The starting design was an 81-residue helical minibinder modelled against a bacterial GFA family protein.

Target sequence: MILGSCLCGLVKYQSDMLVGPIIFCHCSFCRKSSSSSFSSNSIVDKDTFKVVEGEEYIQTYESSPGKVRHFCSNCHTQLFHSKEGVDKITLKLGTVDTITQDISGLEKFHINCESDRVLTQYENLPKYELGKK

Starting binder sequence: GIVERYKKEIKELVEKAEKLSGEEAKELLREVALRTSKINEEVAHLMNKEDWEFMKEMARIALKKAKELGLEEALLPGWIQ

Predicted complex (target, then binder):
Amino acid sequence: MILGSCLCGLVKYQSDMLVGPIIFCHCSFCRKSSSSSFSSNSIVDKDTFKVVEGEEYIQTYESSPGKVRHFCSNCHTQLFHSKEGVDKITLKLGTVDTITQDISGLEKFHINCESDRVLTQYENLPKYELGKK
Amino acid sequence: GIVERYKKEIKELVEKAEKLSGEEAKELLREVALRTSKINEEVAHLMNKEDWEFMKEMARIALKKAKELGLEEALLPGWIQ
């Protein structure tokens, strides 16, 4: 089971499970639409995906031919994207609130790294459970 | 210019894949997906409405062929991002 939402909570969705892989995409579209050094993505089957609250607050942007990004109109969180003719939905993993699936076996990798030179600096950095003291 | 060159490139790959079967066709479809993704990143903002519709049509044809071959199209790089 997957439950997710936008920043302001107006839009909520559910789905069954991640099909995988888990993909970190560094292309300019993903960086700009997520306001991040990369987007975190995975796939669900379209027939298991449902916006359960706030569908009327979803606005769309076709960022390239046939690819439509779905945002909350109030807080501008990108929740997922769809592609014309594809029976899958790509979830923006930063919007996931709850996932009960064991995802440890899913393949994970970065793509389009040539489009962002900054992102190779994130590996092997210090981790703090809370802020840096 | 650059948009017309890229449209020709994609069209040729898609047409070639349509004429083939098996693993060879699957490999061409993987290349179509990757090349489409890179092309869109570089020039989607330069494409007019006709260019936009052309690229969508190429994707529809490639998607249909991928489904016929049992290729999981949603896992291709150009389809996920």
């Amino acid at each position: 089971m997957i439950l997710g939402s936008c920043l302001c909570g107006l839009v909520k969705y559910q789905s069954d499970m991640l099909v995988g892989p888990i993909i970190f995409c560094h292309c300019s579209f993903c960086r700009k639409s997520s306001s991040s050094s990369f987007s975190s993505n995975s796939i669900v089957d379209k027939d298991t995906f449902k916006v359960v609250e706030g569908e009327e607050y979803i606005q769309t942007y076709e960022s390239s031919p046939g690819k439509v990004r779905h945002f909350c109109s109030n807080c501008h969180t990108q929740l997922f994207h769809s592609k014309e003719g594809v029976d899958k939905i790509t979830l923006k993993l930063g919007t996931v609130d709850t996932i009960t699936q064991d995802i440890s076996g899913l393949e994970k990798f970065h793509i389009n790294c040539e489009s962002d030179r900054v992102l190779t600096q994130y590996e092997n950095l210090p981790k703090y459970e809370l802020g840096k003291k | 210019g650059i948009v017309e060159r890229y449209k020709k490139e994609i069209k040729e790959l898609v047409e070639k894949a349509e004429k083939l079967s098996g693993e060879e066709a699957k490999e061409l479809l993987r290349e179509v997906a990757l090349r489409t993704s890179k092309i869109n990143e570089e020039v989607a903002h330069l494409m007019n409405k006709e260019d936009w519709e052309f690229m969508k049509e190429m994707a529809r044809i490639a998607l249909k062929k991928a489904k016929e071959l049992g290729l999981e199209e949603a896992l291709l790089p150009g389809w996920i991002q």

The binder's second helix lay against target C27, S28 and E114. Its third helix ran past the target's E62–G66 stretch and E84–V86 loop, while its C-terminal end reached the strands carrying target I23 and I43. All structures and effects on binding here are a prediction model's presumably reasonable guesses, and none was measured.

Each variant was made from the best design so far, called the template, and compared with it. Residues belong to the binder unless marked as the target's.

## Variant 1: N40V+W52R+A74F

N40 had rested on target S64, and A74 on target K88. W52 had hydrogen-bonded to target E62 and covered target E62, S64 and P65. Predicted affinity fell, and the model could not place the variant reliably. Losing the broad tryptophan ring was a plausible cause, though the three edits could not be separated.

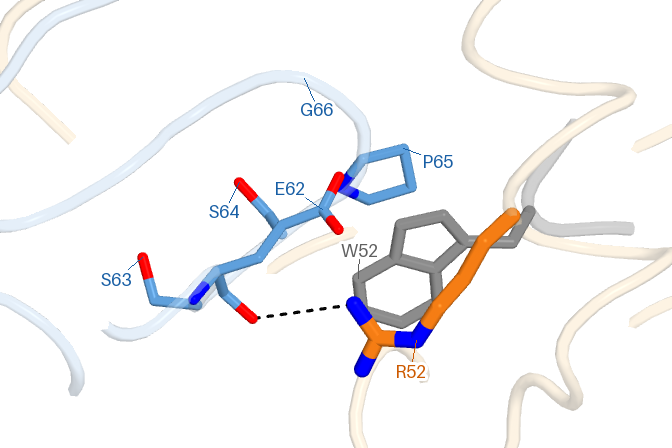
W52R beside target E62–G66, with the old side chain gray, the new one orange and target residues blue. These views use one predicted model apiece and draw its polar contacts as dashes; a bond that most other predictions lack is treated as absent in the text.

## Variant 2: P77I

P77, in the fourth helix, had only grazed target I111. Predicted affinity was about unchanged, and the edit was not kept. Isoleucine brushed target P21, I23 and F109, and A44 met target S64, but L63, A74 and L75 each lost a contact. Gains and losses may have cancelled.

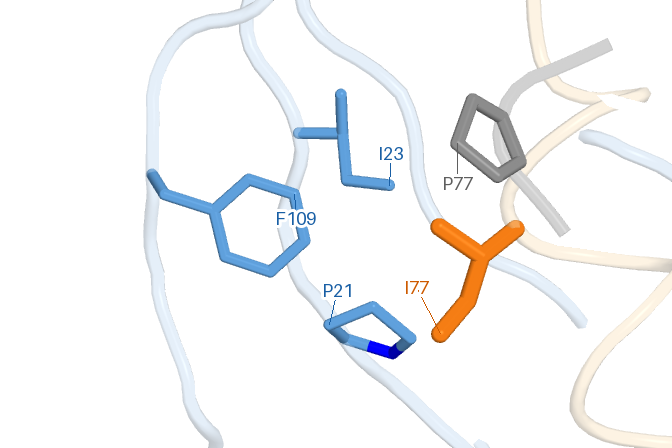
P77I with target P21, I23 and F109.

## Variant 3: L28R+N40D+L69E

Neither L28 nor L69 had touched the target steadily, whereas N40 had sat against target S64. This variant was predicted to bind far worse. With no dependable pose, contacts could not explain why. N40D might have placed a charge where shedding water was costly, but that edit was not isolated.

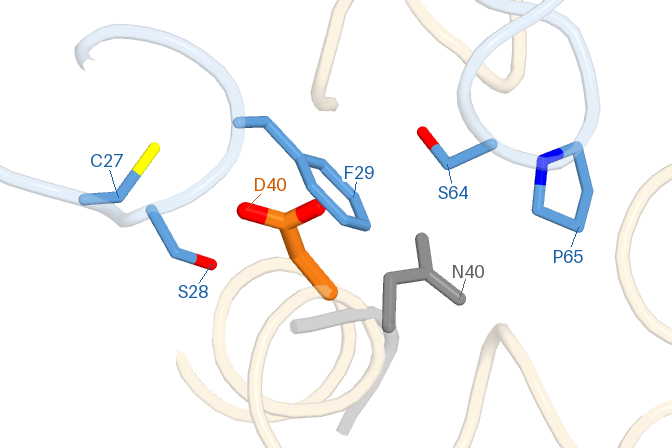
N40D, laid onto the template's pose, near target C27, S28, F29, S64 and P65.

## Variant 4: M47F+L63M+E72S

M47, in a loop, had leaned on target P65. L63 had covered target G85 and V86, and E72 had formed a salt bridge with target K88. Together the edits were predicted to weaken binding, and the pose became uncertain. Losing the bridge or the leucine's fit could have contributed.

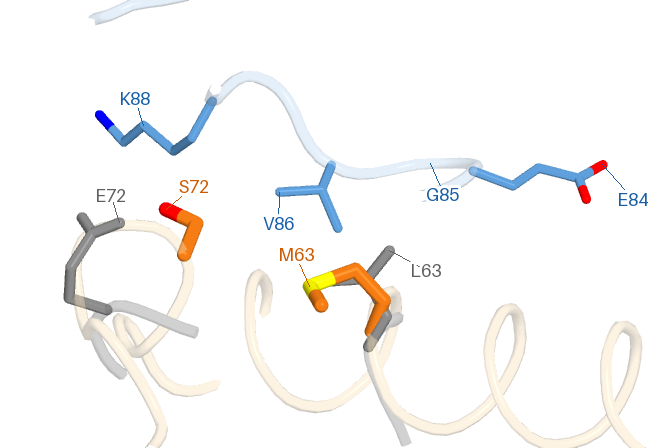
L63M and E72S with target E84, G85, V86 and K88.

## Variant 5: K56Y

K56, in the third helix, had bridged target E62 and E84 while lying against target P65 and G66. Predicted affinity fell, with no trustworthy pose to inspect. Tyrosine removed the charge and introduced a rigid ring that may have been too bulky here.

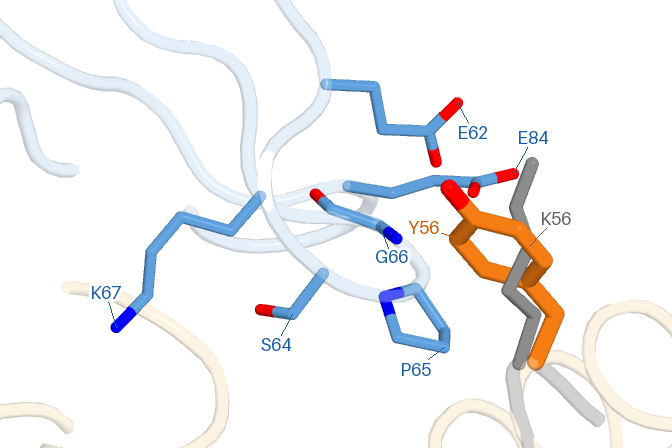
K56Y, overlaid on the template's pose, among target E62, S64–K67 and E84.

## Variant 6: L34R+A44V+L76R

L34 and L76 had made no lasting target contact, and A44 had just skimmed target F29 and S63. The variant was predicted to bind worse, and its placement was unresolved. Replacing two leucines with arginines may have disturbed the binder's own packing.

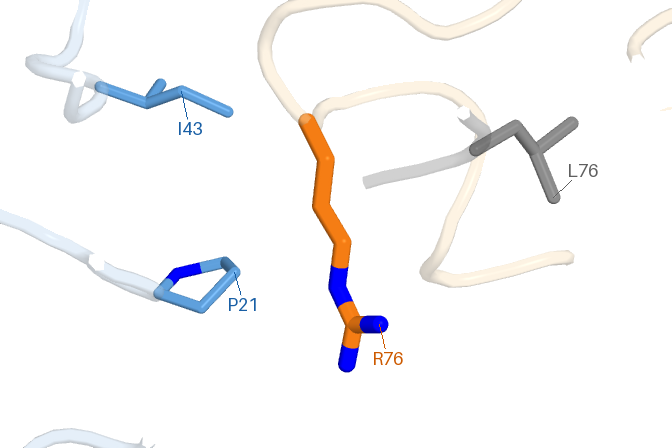
L76R, superimposed on the template's pose, near target P21 and I43.

## Variant 7: E41F+M47E+I80L

E41 had nestled against target C27 and S28, hydrogen-bonding to target S115 and to both the side chain and backbone of target S28. M47 had touched target P65, and I80 target I23 and I43. Predicted affinity fell sharply, and no reliable pose emerged. Phenylalanine could not have reproduced those hydrogen bonds, although the other edits might also have hurt.

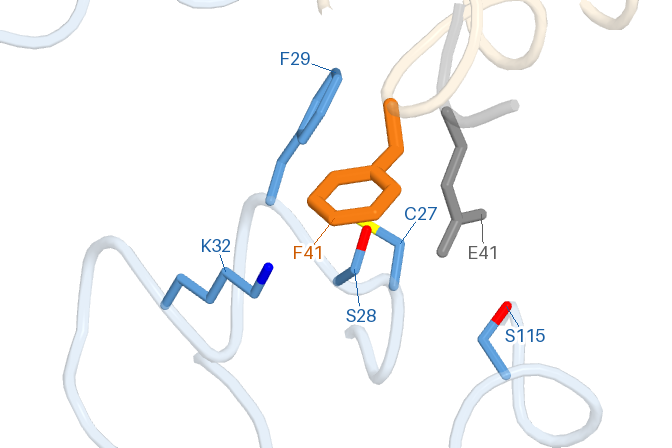
E41F, laid onto the template's pose, with target C27, S28, F29, K32 and S115.

## Variant 8: K38Y+M47F+W52M

K38 had paired with target E114. M47 and W52 had shared target P65, with W52 also engaging target E62 and S64. The combination was predicted to weaken binding and left the pose in doubt. Giving up both a salt bridge and the tryptophan's flat surface was a plausible cost.

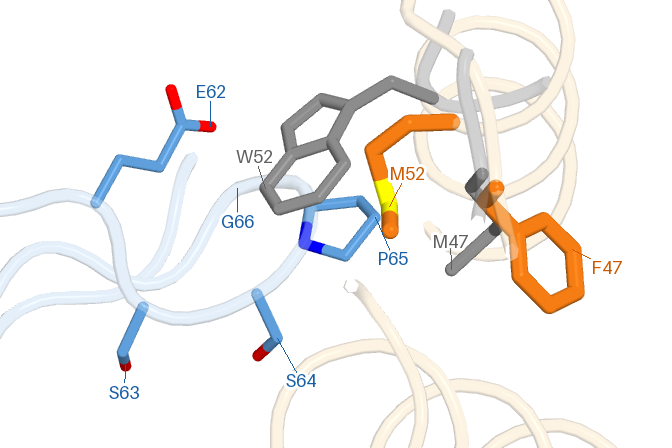
W52M and M47F, overlaid on the template's pose, beside target E62–G66.

## Variant 9: L28Q+L69E+I80V

L28 and L69 had lacked steady target contacts, while I80 had rested on target I23 and I43. Predicted affinity rose greatly, and this variant became the template.

Q28 and E69 stayed off the target. V80 fitted against target I23, N41 and I111, and its backbone hydrogen-bonded to target H81. Nearby, L76 replaced L75 on target P21, W79 moved from target K83 to target K88, and A74 lost its contact. E72 came unfavorably close to target D87. The smaller valine may have let this end settle closer to the strands, though the other edits could have contributed. L69E had also been in variant 3, so its company evidently mattered.

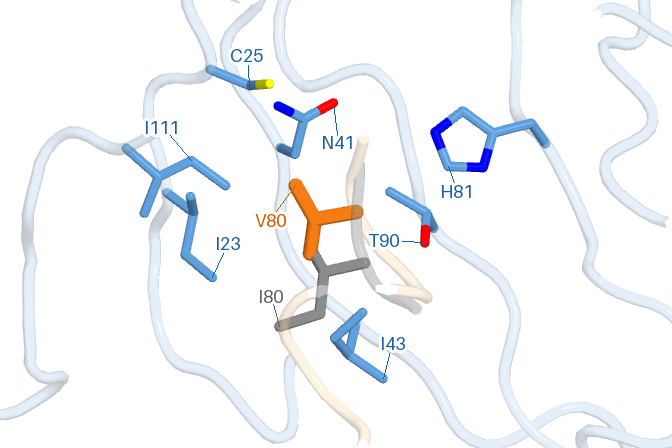
I80V among target I23, C25, N41, I43, H81, T90 and I111.

## Variant 10: A59D

A59, in the third helix, had made no steady target contact. The edit was predicted to strengthen binding and was carried forward. D59 formed a salt bridge with target K83, the lysine W79 had left. This lone edit probably helped by supplying an opposite charge without sacrificing an existing contact.

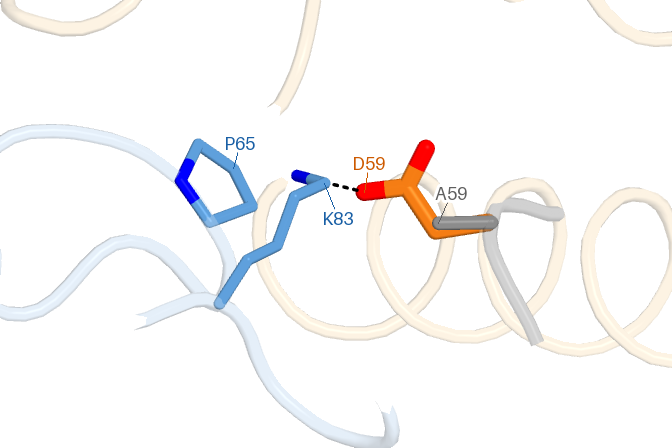
A59D with target P65 and K83.

## Variant 11: K56L

In this template, K56 had bridged target E62 and lain against target P65. Predicted affinity held steady, and the template stayed. Leucine kept the proline contact and M47 gained one, while W52 lost touch with target S63. The charge appeared dispensable here, suggesting that tyrosine's earlier trouble came from its shape.

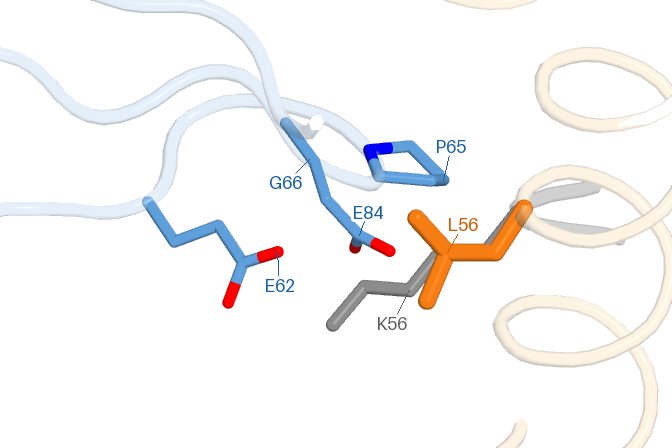
K56L with target E62, P65, G66 and E84.

## Variant 12: R60V

R60 had formed a salt bridge with target E84. The variant was predicted to bind about as well and was set aside. Valine made no lasting target contact, but K56 took over the bridge, possibly compensating.

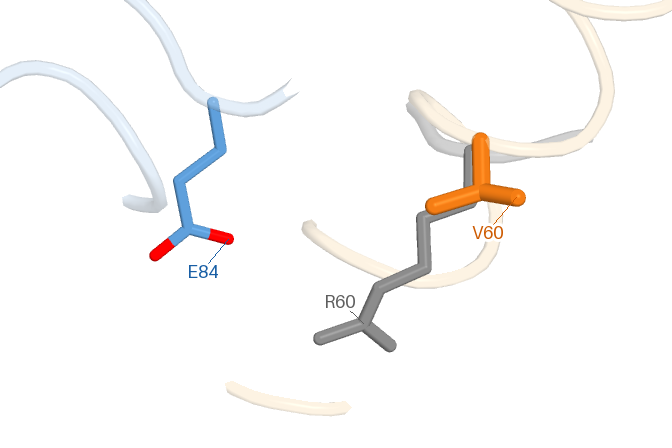
R60V near target E84.

## Variant 13: R60E

This edit reversed the charge of R60, the partner of target E84. Predicted affinity hardly moved, so the template kept its arginine. E60 stayed clear of the target, which probably limited repulsion, and K56 again paired with target E84.

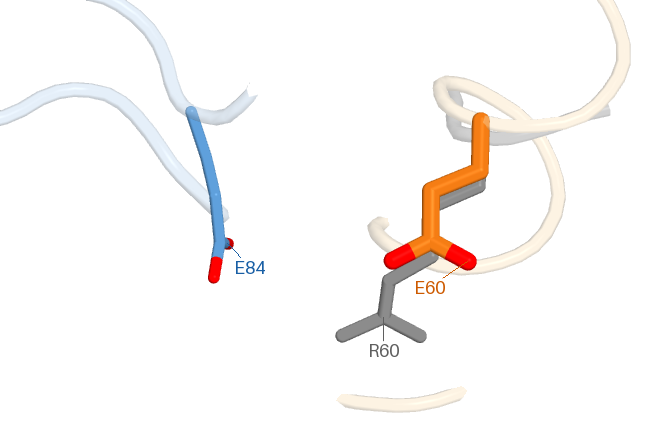
R60E near target E84.

## Variant 14: E41Q+W52I+V80F

E41 had hydrogen-bonded to target S28 and S115, and W52 had spanned target E62–P65, bonding to the glutamate. V80 had contacted target I23, N41, I111 and H81. The edits were predicted to weaken binding and were dropped.

Q41 touched target C27 and F29 without the hydrogen bonds, and I52 reached only target P65. F80 met target P21, I23, N41 and I43 but lost target I111 and the backbone bond to target H81. Any of these losses could have outweighed the new contacts.

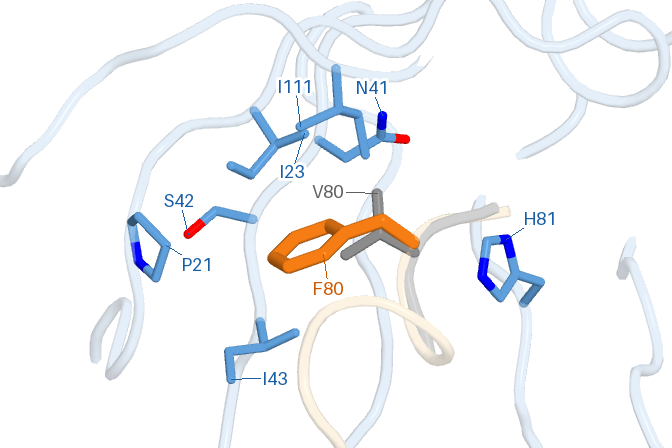
V80F among target P21, I23, N41, S42, I43, H81 and I111.

## Variant 15: R60N

A neutral amide replaced R60, which had bridged target E84. Predicted binding was essentially unchanged, and the edit was not retained. N60 made no steady target contact, and this time K56 did not step in. The bridge had probably been worth little, as is common for solvent-exposed charge pairs.

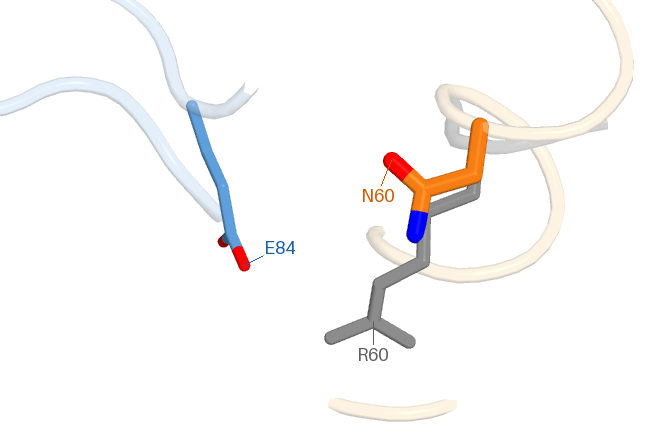
R60N near target E84.

## Variant 16: A44V+M47F+K56L

A44 had rested on target S64, M47 had grazed target P65, and K56 had touched that proline while bridging target E62. Predicted affinity rose, and all three edits were kept.

V44 covered target F29 and S64, F47 and L56 both pressed on target P65, and N40 gained target F29. W52 lost its hydrogen bond to target E62 and its contact with target S63. Fuller nonpolar packing probably outweighed the lost polar bonds. K56L alone had been neutral, pointing to the other edits or the combination. A44V and M47F had both appeared in poorer variants, with different partners and an earlier template.

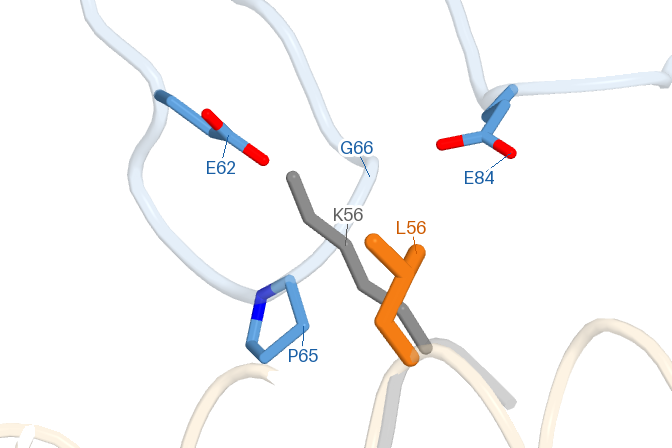
K56L beside target E62, P65, G66 and E84.

## What the predictions favored

Variant 16 was the best design overall, with a confidently modelled interface and far higher predicted affinity than the start. It carried L28Q+A44V+M47F+K56L+A59D+L69E+I80V.

Final binder sequence: GIVERYKKEIKELVEKAEKLSGEEAKEQLREVALRTSKINEEVVHLFNKEDWEFMLEMDRIALKKAKEEGLEEALLPGWVQ

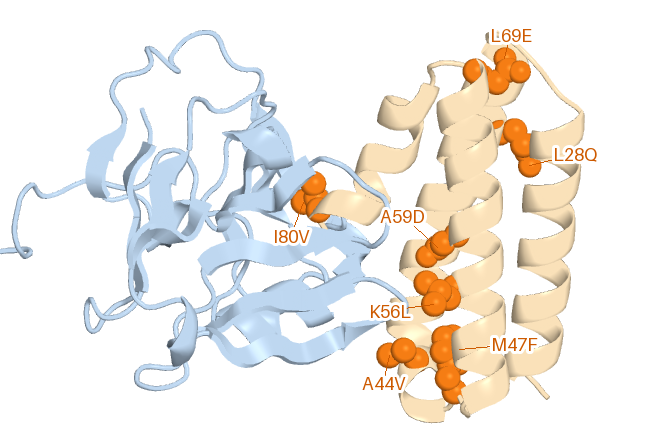
The whole final complex, with the target pale blue, the binder pale orange and side chains that differ from the start as orange spheres.

The predictions favored nonpolar cover for target P65 from F47, W52, M55 and L56, with V44 beside target F29 and S64. They also favored a compact valine at binder position 80, where W79, V80 and Q81 made backbone hydrogen bonds to the target. L63 and L76 added nonpolar contacts with target V86 and P21.

Among charges, an aspartate at binder position 59 facing target K83 had the clearest support, while position 60 tolerated positive, negative and neutral side chains. The best design retained K38 opposite target E114 and the hydrogen bonds from E41 to target S28 and S115.

The predictions argued against tyrosine at binder position 56. Less firmly, because these edits always came in groups, they discouraged replacing N40, E41 or W52, or putting a side chain as large as phenylalanine at position 80.